The target is the plasmid stabilization system protein ParE from Balneolaceae.

Target sequence: MKVFLSPLSEYKLSKLLIYIEQEWGRKSKERFLKKLKLKFAQISRHPESNPSTEDFEDIFWCVITPQSSFYYQILEEENEIEVITITDNRQDPDQIIKEIRFHFNK

Starting binder: PMTFYINDKDPEILKAVETFALSNGLPASIKGNRLRFSVTNSKADLLAAWKLQVIHARLASGYPDPDPEIDEELFEFYMSPEELRKFERFQ

Computed backbone of the complex, before any changes:
Amino acid sequence: MKVFLSPLSEYKLSKLLIYIEQEWGRKSKERFLKKLKLKFAQISRHPESNPSTEDFEDIFWCVITPQSSFYYQILEEENEIEVITITDNRQDPDQIIKEIRFHFNK
Amino acid sequence: PMTFYINDKDPEILKAVETFALSNGLPASIKGNRLRFSVTNSKADLLAAWKLQVIHARLASGYPDPDPEIDEELFEFYMSPEELRKFERFQ
Repeated sequence: MKVFLSPLSEYKLSKLLIYIEQEWGRKSKERFLKKLKLKFAQISRHPESNPSTEDFEDIFWCVITPQSSFYYQILEEENEIEVITITDNRQDPDQIIKEIRFHFNK
Repeated sequence: PMTFYINDKDPEILKAVETFALSNGLPASIKGNRLRFSVTNSKADLLAAWKLQVIHARLASGYPDPDPEIDEELFEFYMSPEELRKFERFQ
């Protein structure tokens, strides 16, 4: 399955990558991107292998690192996976729920 | 805290994942083909949840390969770049 980012996910990933490079250096940024690509490859092969949320049916949670995660849905008709948002350990769970709700309430 | 479900048809896999979750302080219980567990925003819970996802993925693949970066990730996210350099100097 093809994995793509929502506009919100693209924005948040860009900011996260800038943060990682500034705080941890270029090699840490490159290692993070490698891990993210491995997780995208995993969900492409096994879309339902990660935990699902209780708050939303058919929304899945993938931990990239202990400090960062993303939430995704499976678009079965398109044979695609959409990353809805990317989160970190500083983010309030209520904000995560709002971001997912907003994505579906357009 | 947020609550999540791991679904698996293999009861031995679910039991192993449950045992790991409870050993790492995550509230967890099995009902049918599903493990329900809860995670706070604490660093410890997020680390445990990350490990839980890695362990479940390995068990469910049918070809349990070690995640080649699990130990490296644990070092990087437990230690700042300065702490990593200090640790390396003692090696």

Every structure here is a computed model of target and binder, and every outcome is predicted from such models rather than measured.

What happens when F37M replaces an aromatic ring in the binder's third strand with a flexible side chain?

Result: Predicted binding is essentially unchanged, and the starting design remains the incumbent. F37 rests against target P51 and W61, whereas methionine reaches only P51. The binder also shifts, gaining contacts with target Q42 and T65 and rearranging its salt bridges, which may offset the loss.

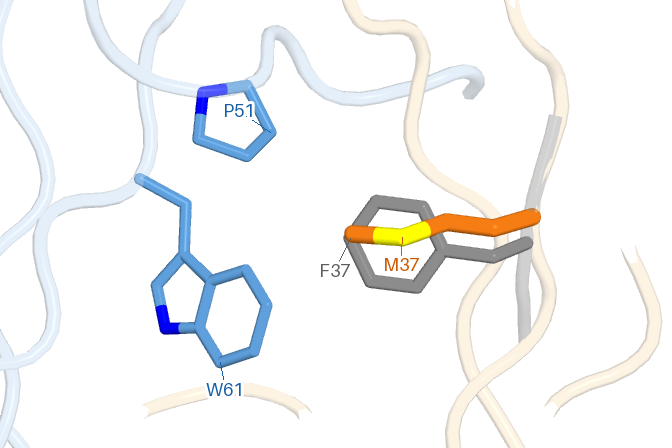
F37M beside target P51 and W61, with the old side chain in gray, the new one in orange and target residues in blue. These views use one predicted model apiece and draw its polar contacts as dashes; the text counts only contacts that most of the models share.

How does S61L, which exchanges a small polar residue for a hydrophobic one in the binder's second helix, affect the complex?

Result: Predicted affinity increases, and this mutant becomes the incumbent. Serine has no lasting contact with the target, but leucine reaches target H46 as the binder repositions. Covering that histidine with a nonpolar side chain plausibly outweighs the contacts lost with target R31 and K35.

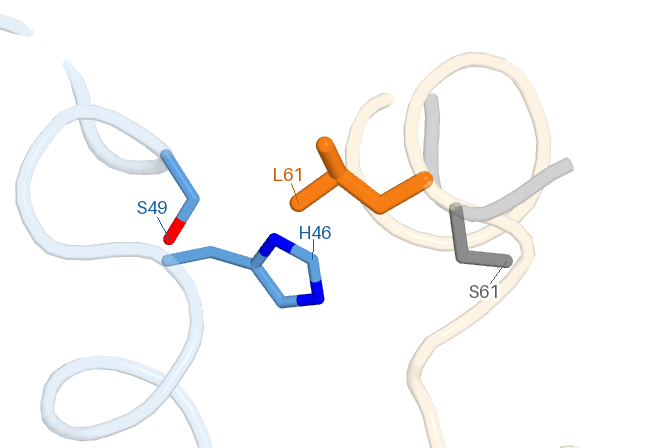
S61L with target H46 and S49.

What follows from putting proline into the binder's third helix with F77P?

Result: The substitution is predicted to stabilize the complex and is carried forward. The phenylalanine only grazes target Q67, and proline has no steady partner, but neighboring binder Y78 now lies against Q67. The benefit may therefore be indirect, arising from a local adjustment of the helix.

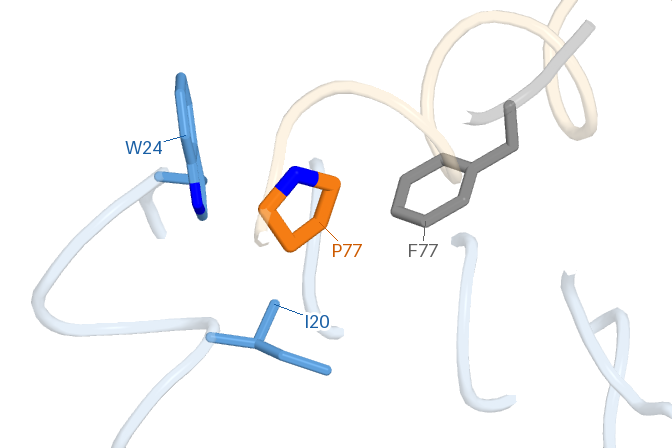
F77P near target I20 and W24, with the old binder overlaid on the new pose.

Does it matter if that neighboring tyrosine becomes methionine, in Y78M?

Result: Predicted affinity stays about the same, so the incumbent keeps Y78. Methionine preserves the contact with target Q67, adds one with target R90 and forms a hydrogen bond from its backbone to target Y19. The binder shifts too, and the contacts do not explain why these additions bring no advantage.

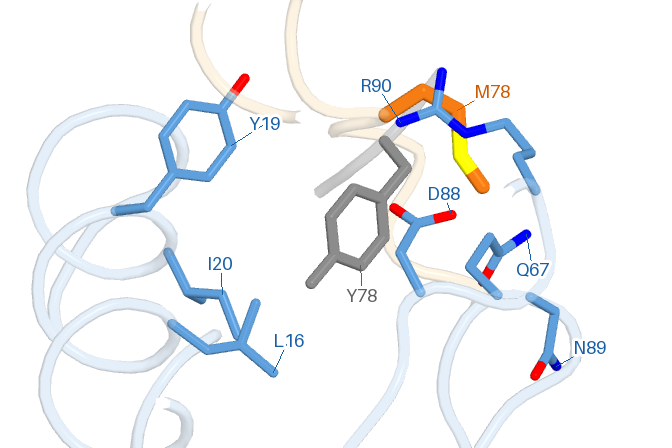
Y78M among target residues including Y19, Q67 and R90.

What do L46I in the binder's second helix and E76P in its third do together?

Result: Predicted affinity decreases sharply, and both are set aside. Isoleucine retains leucine's contact with target N89 and adds target P66, while proline meets target K35 and K39 where glutamate had no steady partner. However, the binder moves, separating its W50 from target T65 and its Y78 from target Q67. Proline and a beta-branched side chain can each strain a helix, but this mutant cannot tell us which substitution is responsible.

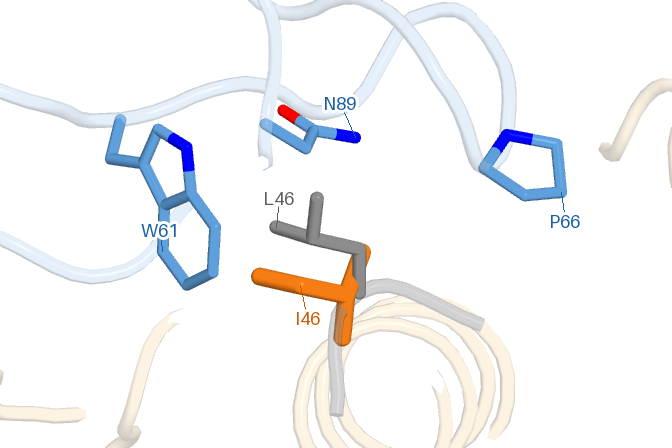
L46I with target W61, P66 and N89.

How does the binder fare with I6L in its first strand and P77K in its third helix?

Result: Predicted binding is improved, and the pair joins the incumbent. Leucine sits against target P51 just as isoleucine did, and lysine, like proline, has no persistent target contact. In the adjusted pose, the backbone of binder Y5 gains a hydrogen bond to target S52. A better-seated strand or a more regular helix could contribute, so neither substitution takes the credit alone.

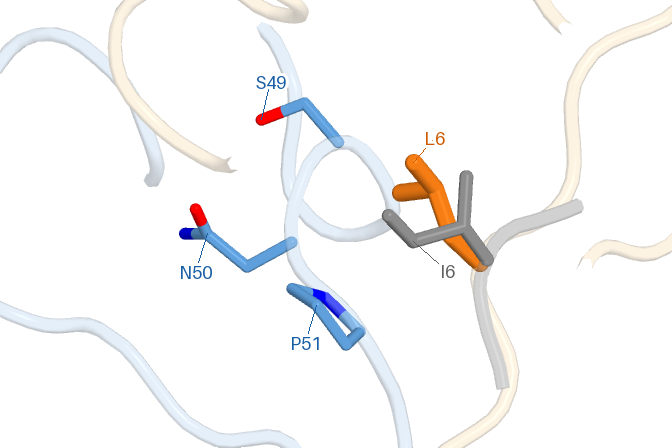
I6L alongside target S49, N50 and P51.

What is the effect of introducing a positive charge into the binder's second helix with L47R?

Result: There is no appreciable change in predicted binding, and L47 stays. Leucine touches target P66, whereas arginine finds no stable partner and the pose moves. That particular hydrophobic contact appears to be dispensable.

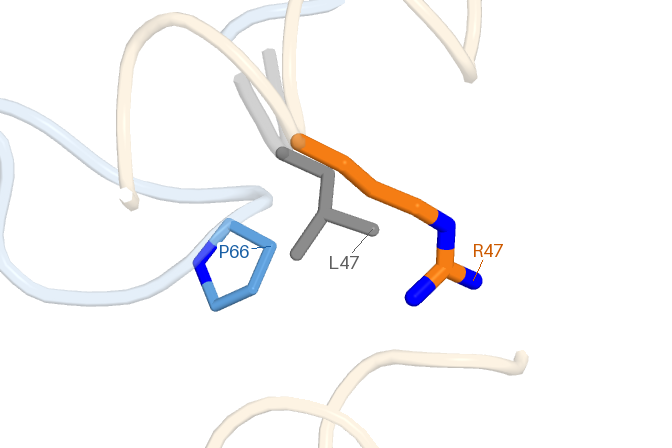
L47R next to target P66.

And what about removing a positive charge from the binder's fourth helix with R85L?

Result: Predicted affinity holds level, leaving the incumbent in place. Neither side chain engages the target consistently, which probably accounts for the tolerance. Elsewhere, binder M79 meets target Q67 and binder F90 meets target L16, without evident benefit.

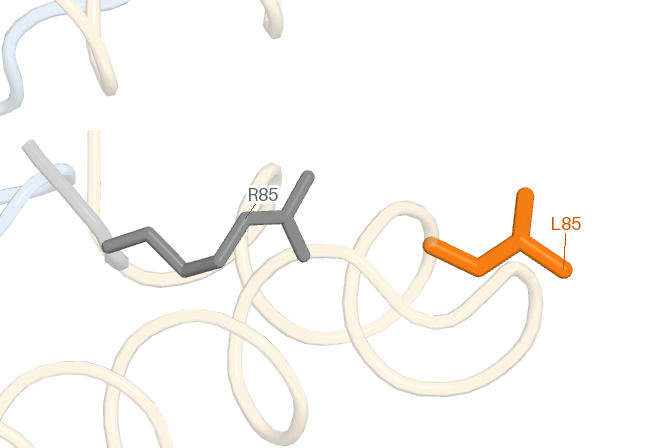
R85L with the old binder overlaid on the new pose and no target residue near enough to draw.

How does the binder's first strand respond to the polar ring introduced by L6H?

Result: Predicted binding is reduced, so leucine is retained. Histidine still touches target P51, but target S52 loses both its contact with binder F4 and a hydrogen bond to the backbone of binder Y5. The ring seems to fit less well than an aliphatic side chain, disturbing its neighbors even while keeping its own partner.

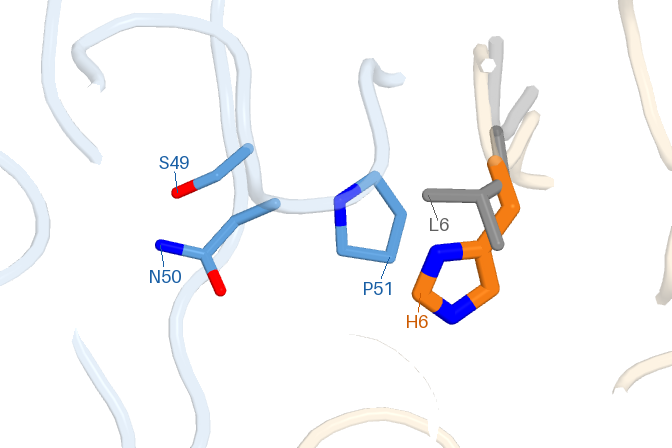
L6H with target S49, N50 and P51.

What comes of combining L46M and Q53F in the binder's second helix with L74Q in its third?

Result: The combination is predicted to destabilize the complex and is dropped. Binder Q53 hydrogen-bonds to the backbone of target W61 and V63. Phenylalanine occupies the same area but cannot make those bonds. Meanwhile, binder position 46 trades target N89 for W61, position 74 loses target K35, and the shifted binder gives up a hydrogen bond from its Y5 to target S52. Losing the glutamine's bonds is a reasonable suspect, though it is not tested separately.

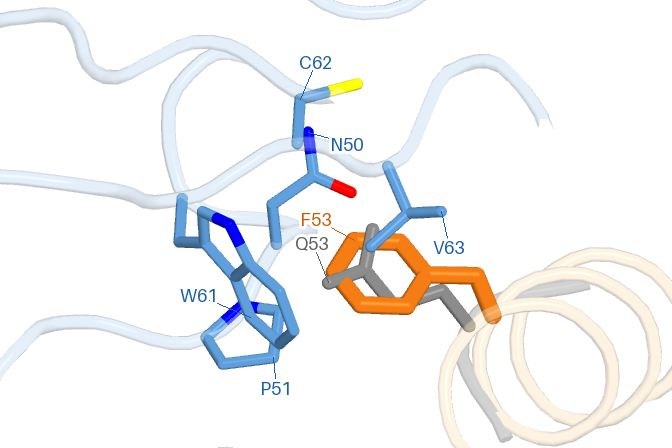
Q53F among target N50, P51, W61, C62 and V63.

What happens when three side chains in the binder's second helix grow, through L47F, A57L and L61F?

Result: Predicted binding is about the same, and none is adopted. Binder position 47 loses target P66, and L57, like the alanine before it, only skims the target. F61 keeps target H46 while exchanging Q42 for S49. New hydrogen bonds form elsewhere, but binder Q53 loses its bond to the backbone of target W61, so gains and losses may cancel.

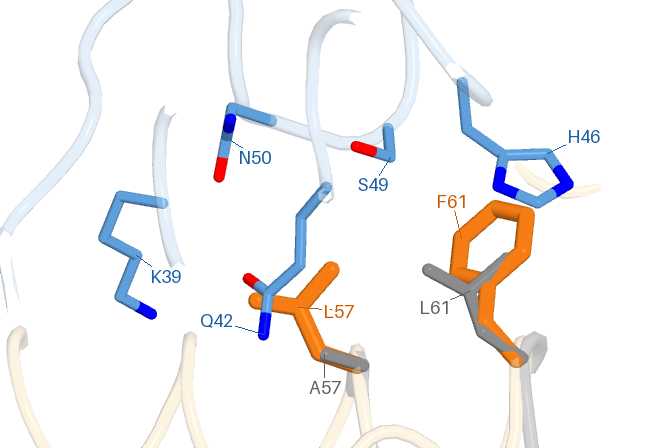
L61F and A57L with target K39, Q42, H46, S49 and N50.

How does Y78M in the third helix behave in a binder that now carries L6 and K77?

Result: This time predicted affinity increases, and M78 enters the incumbent. Here the tyrosine lies against target P66, whereas methionine settles against target W24 and Q67 and hydrogen-bonds through its backbone to target R90. Binder K77 and E83 also reach target W24, and binder F87 reaches target R90. The flexible side chain may help these helices settle onto the target. Since the same substitution was neutral earlier, its value evidently depends on the surrounding sequence.

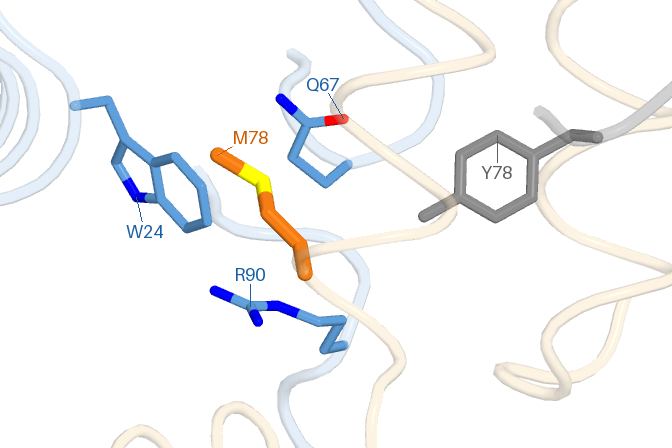
Y78M with target W24, Q67 and R90, the old binder superimposed on the new pose.

What do I55L, L74M and E83G, in the binder's second, third and fourth helices respectively, do as a group?

Result: Together they are predicted to stabilize the complex, and all three are kept. Binder position 55 has no steady target contact in either form, and position 74 touches target W24 in both. Glycine 83 only brushes the tryptophan that glutamate rested on, while binder K86 now lies against target E23 and W24 and hydrogen-bonds to the E23 backbone. Binder P66 loses a backbone hydrogen bond to target K35. Removing the glutamate may make room for K86, but the individual contributions are unresolved.

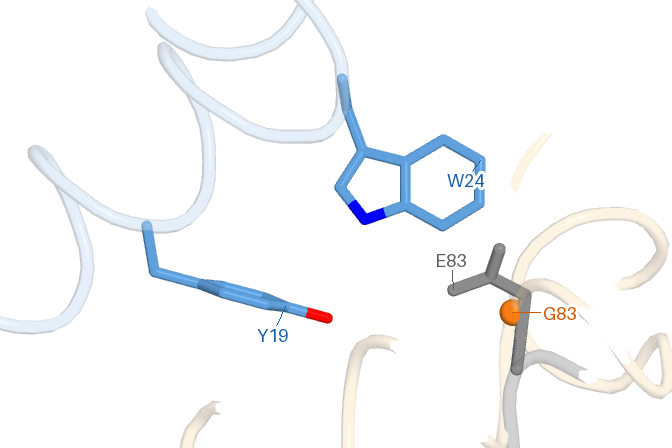
E83G near target Y19 and W24.

What if F4R puts a charged side chain in place of an aromatic one in the binder's first strand?

Result: Predicted binding is greatly reduced, and the incumbent keeps F4. Phenylalanine spans target P51, S52, T53 and W61. Arginine retains the last two and hydrogen-bonds to target Y71, but releases P51 and S52. Target E54 also loses a hydrogen bond from binder Y5 and its salt bridge with binder R36. The ring probably anchors this strand in a way that new polar contacts cannot replace.

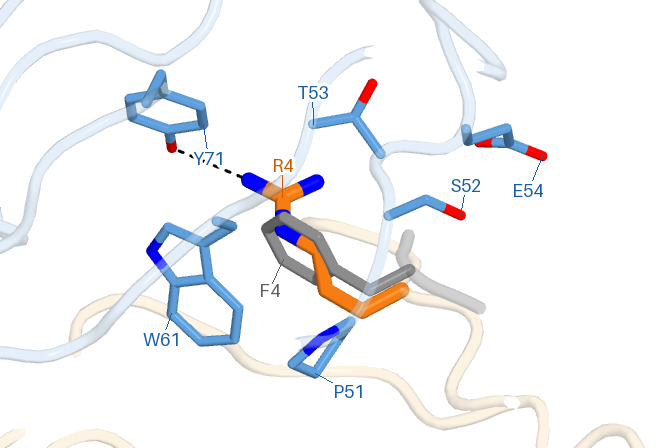
F4R among target P51, S52, T53, E54, W61 and Y71.

Where does a mutant stand with F37M in the binder's third strand, A57V in its second helix and F90Y in its fourth?

Result: Its predicted affinity is comparable to the incumbent's, so it goes no further. Methionine again keeps target P51 and gives up W61. Valine meets target Q42 more fully than alanine does, and tyrosine preserves phenylalanine's contacts with target K15, L16 and Y19. Binder F4 and V39 lose some packing, possibly balanced by the valine and a new hydrogen bond from binder N41 to the backbone of target Q91.

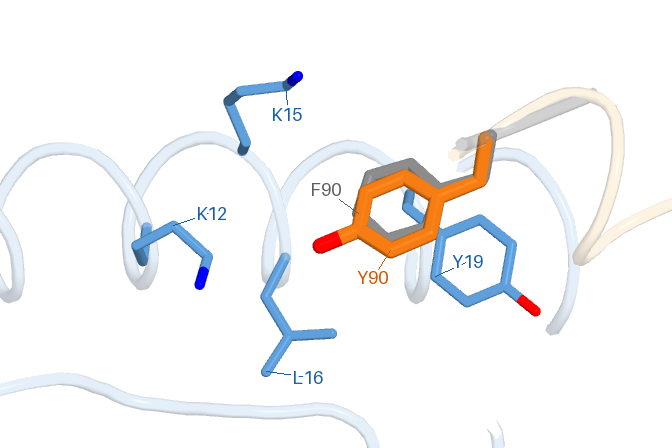
F90Y beside target K12, K15, L16 and Y19.

What does proline do in the binder's first strand, as L6P?

Result: Predicted affinity decreases steeply, and the substitution is discarded. Proline makes only glancing contact with target P51, where leucine sat firmly. Binder F4 loses target P51 and S52, and binder H56 loses its hydrogen bond to the backbone of target S49. With a constrained backbone and no amide hydrogen, proline likely distorts the strand that pairs with the target.

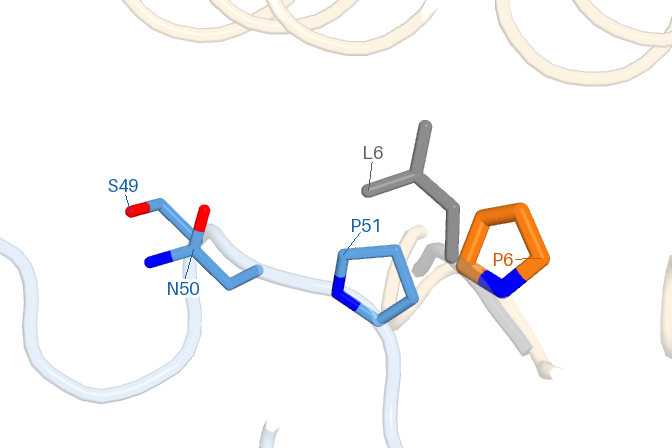
L6P with target S49, N50 and P51.

The best design in the series is therefore the incumbent carrying I6L, I55L, S61L, L74M, F77K, Y78M and E83G relative to the start. Its predicted binding is greatly improved over the starting binder's, and its interface is modeled with confidence.

Final binder: PMTFYLNDKDPEILKAVETFALSNGLPASIKGNRLRFSVTNSKADLLAAWKLQVLHARLALGYPDPDPEIDEEMFEKMMSPEGLRKFERFQ

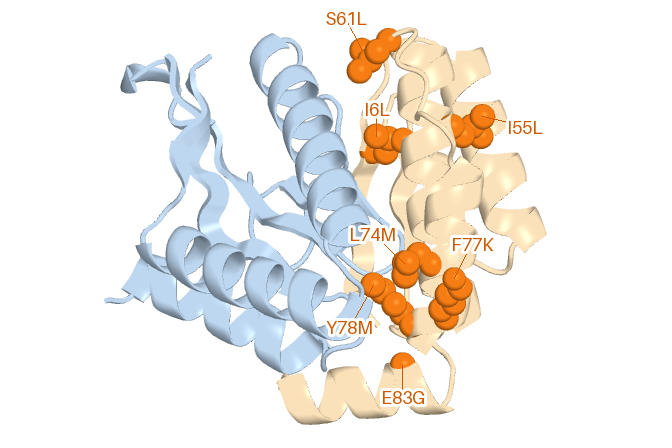
The whole final complex, with the target in pale blue, the binder in pale orange and side chains that differ from the start as orange spheres.

What, then, does this target want from a binder? The predictions favor a first strand whose backbone pairs with target S52 and E54, with phenylalanine at binder position 4 against target P51 and W61, and an aliphatic residue such as leucine at position 6. In the second helix, they favor a hydrophobic residue at binder position 61 against target H46. The best model also retains binder W50 against target V63, T65 and P66, and binder Q53 bonded to the target backbone, although neither is tested alone.

Farther along, the favored design gathers binder M74, K77, M78 and K86 around target W24, with the advantage of methionine at 78 depending on its context. Binder D65 and D71 supply negative charges for the target's R31 and K35 patch, and an aromatic ring at binder position 90 covers target K15, L16 and Y19. Binder positions 37, 47 and 85 tolerate the substitutions tried.

The predictions argue against arginine at binder position 4, histidine or proline at 6, the L46I and E76P pair, and the combination of L46M, Q53F and L74Q. Above all, they favor preserving the first strand's fit, since added contacts alone do not reliably raise predicted affinity.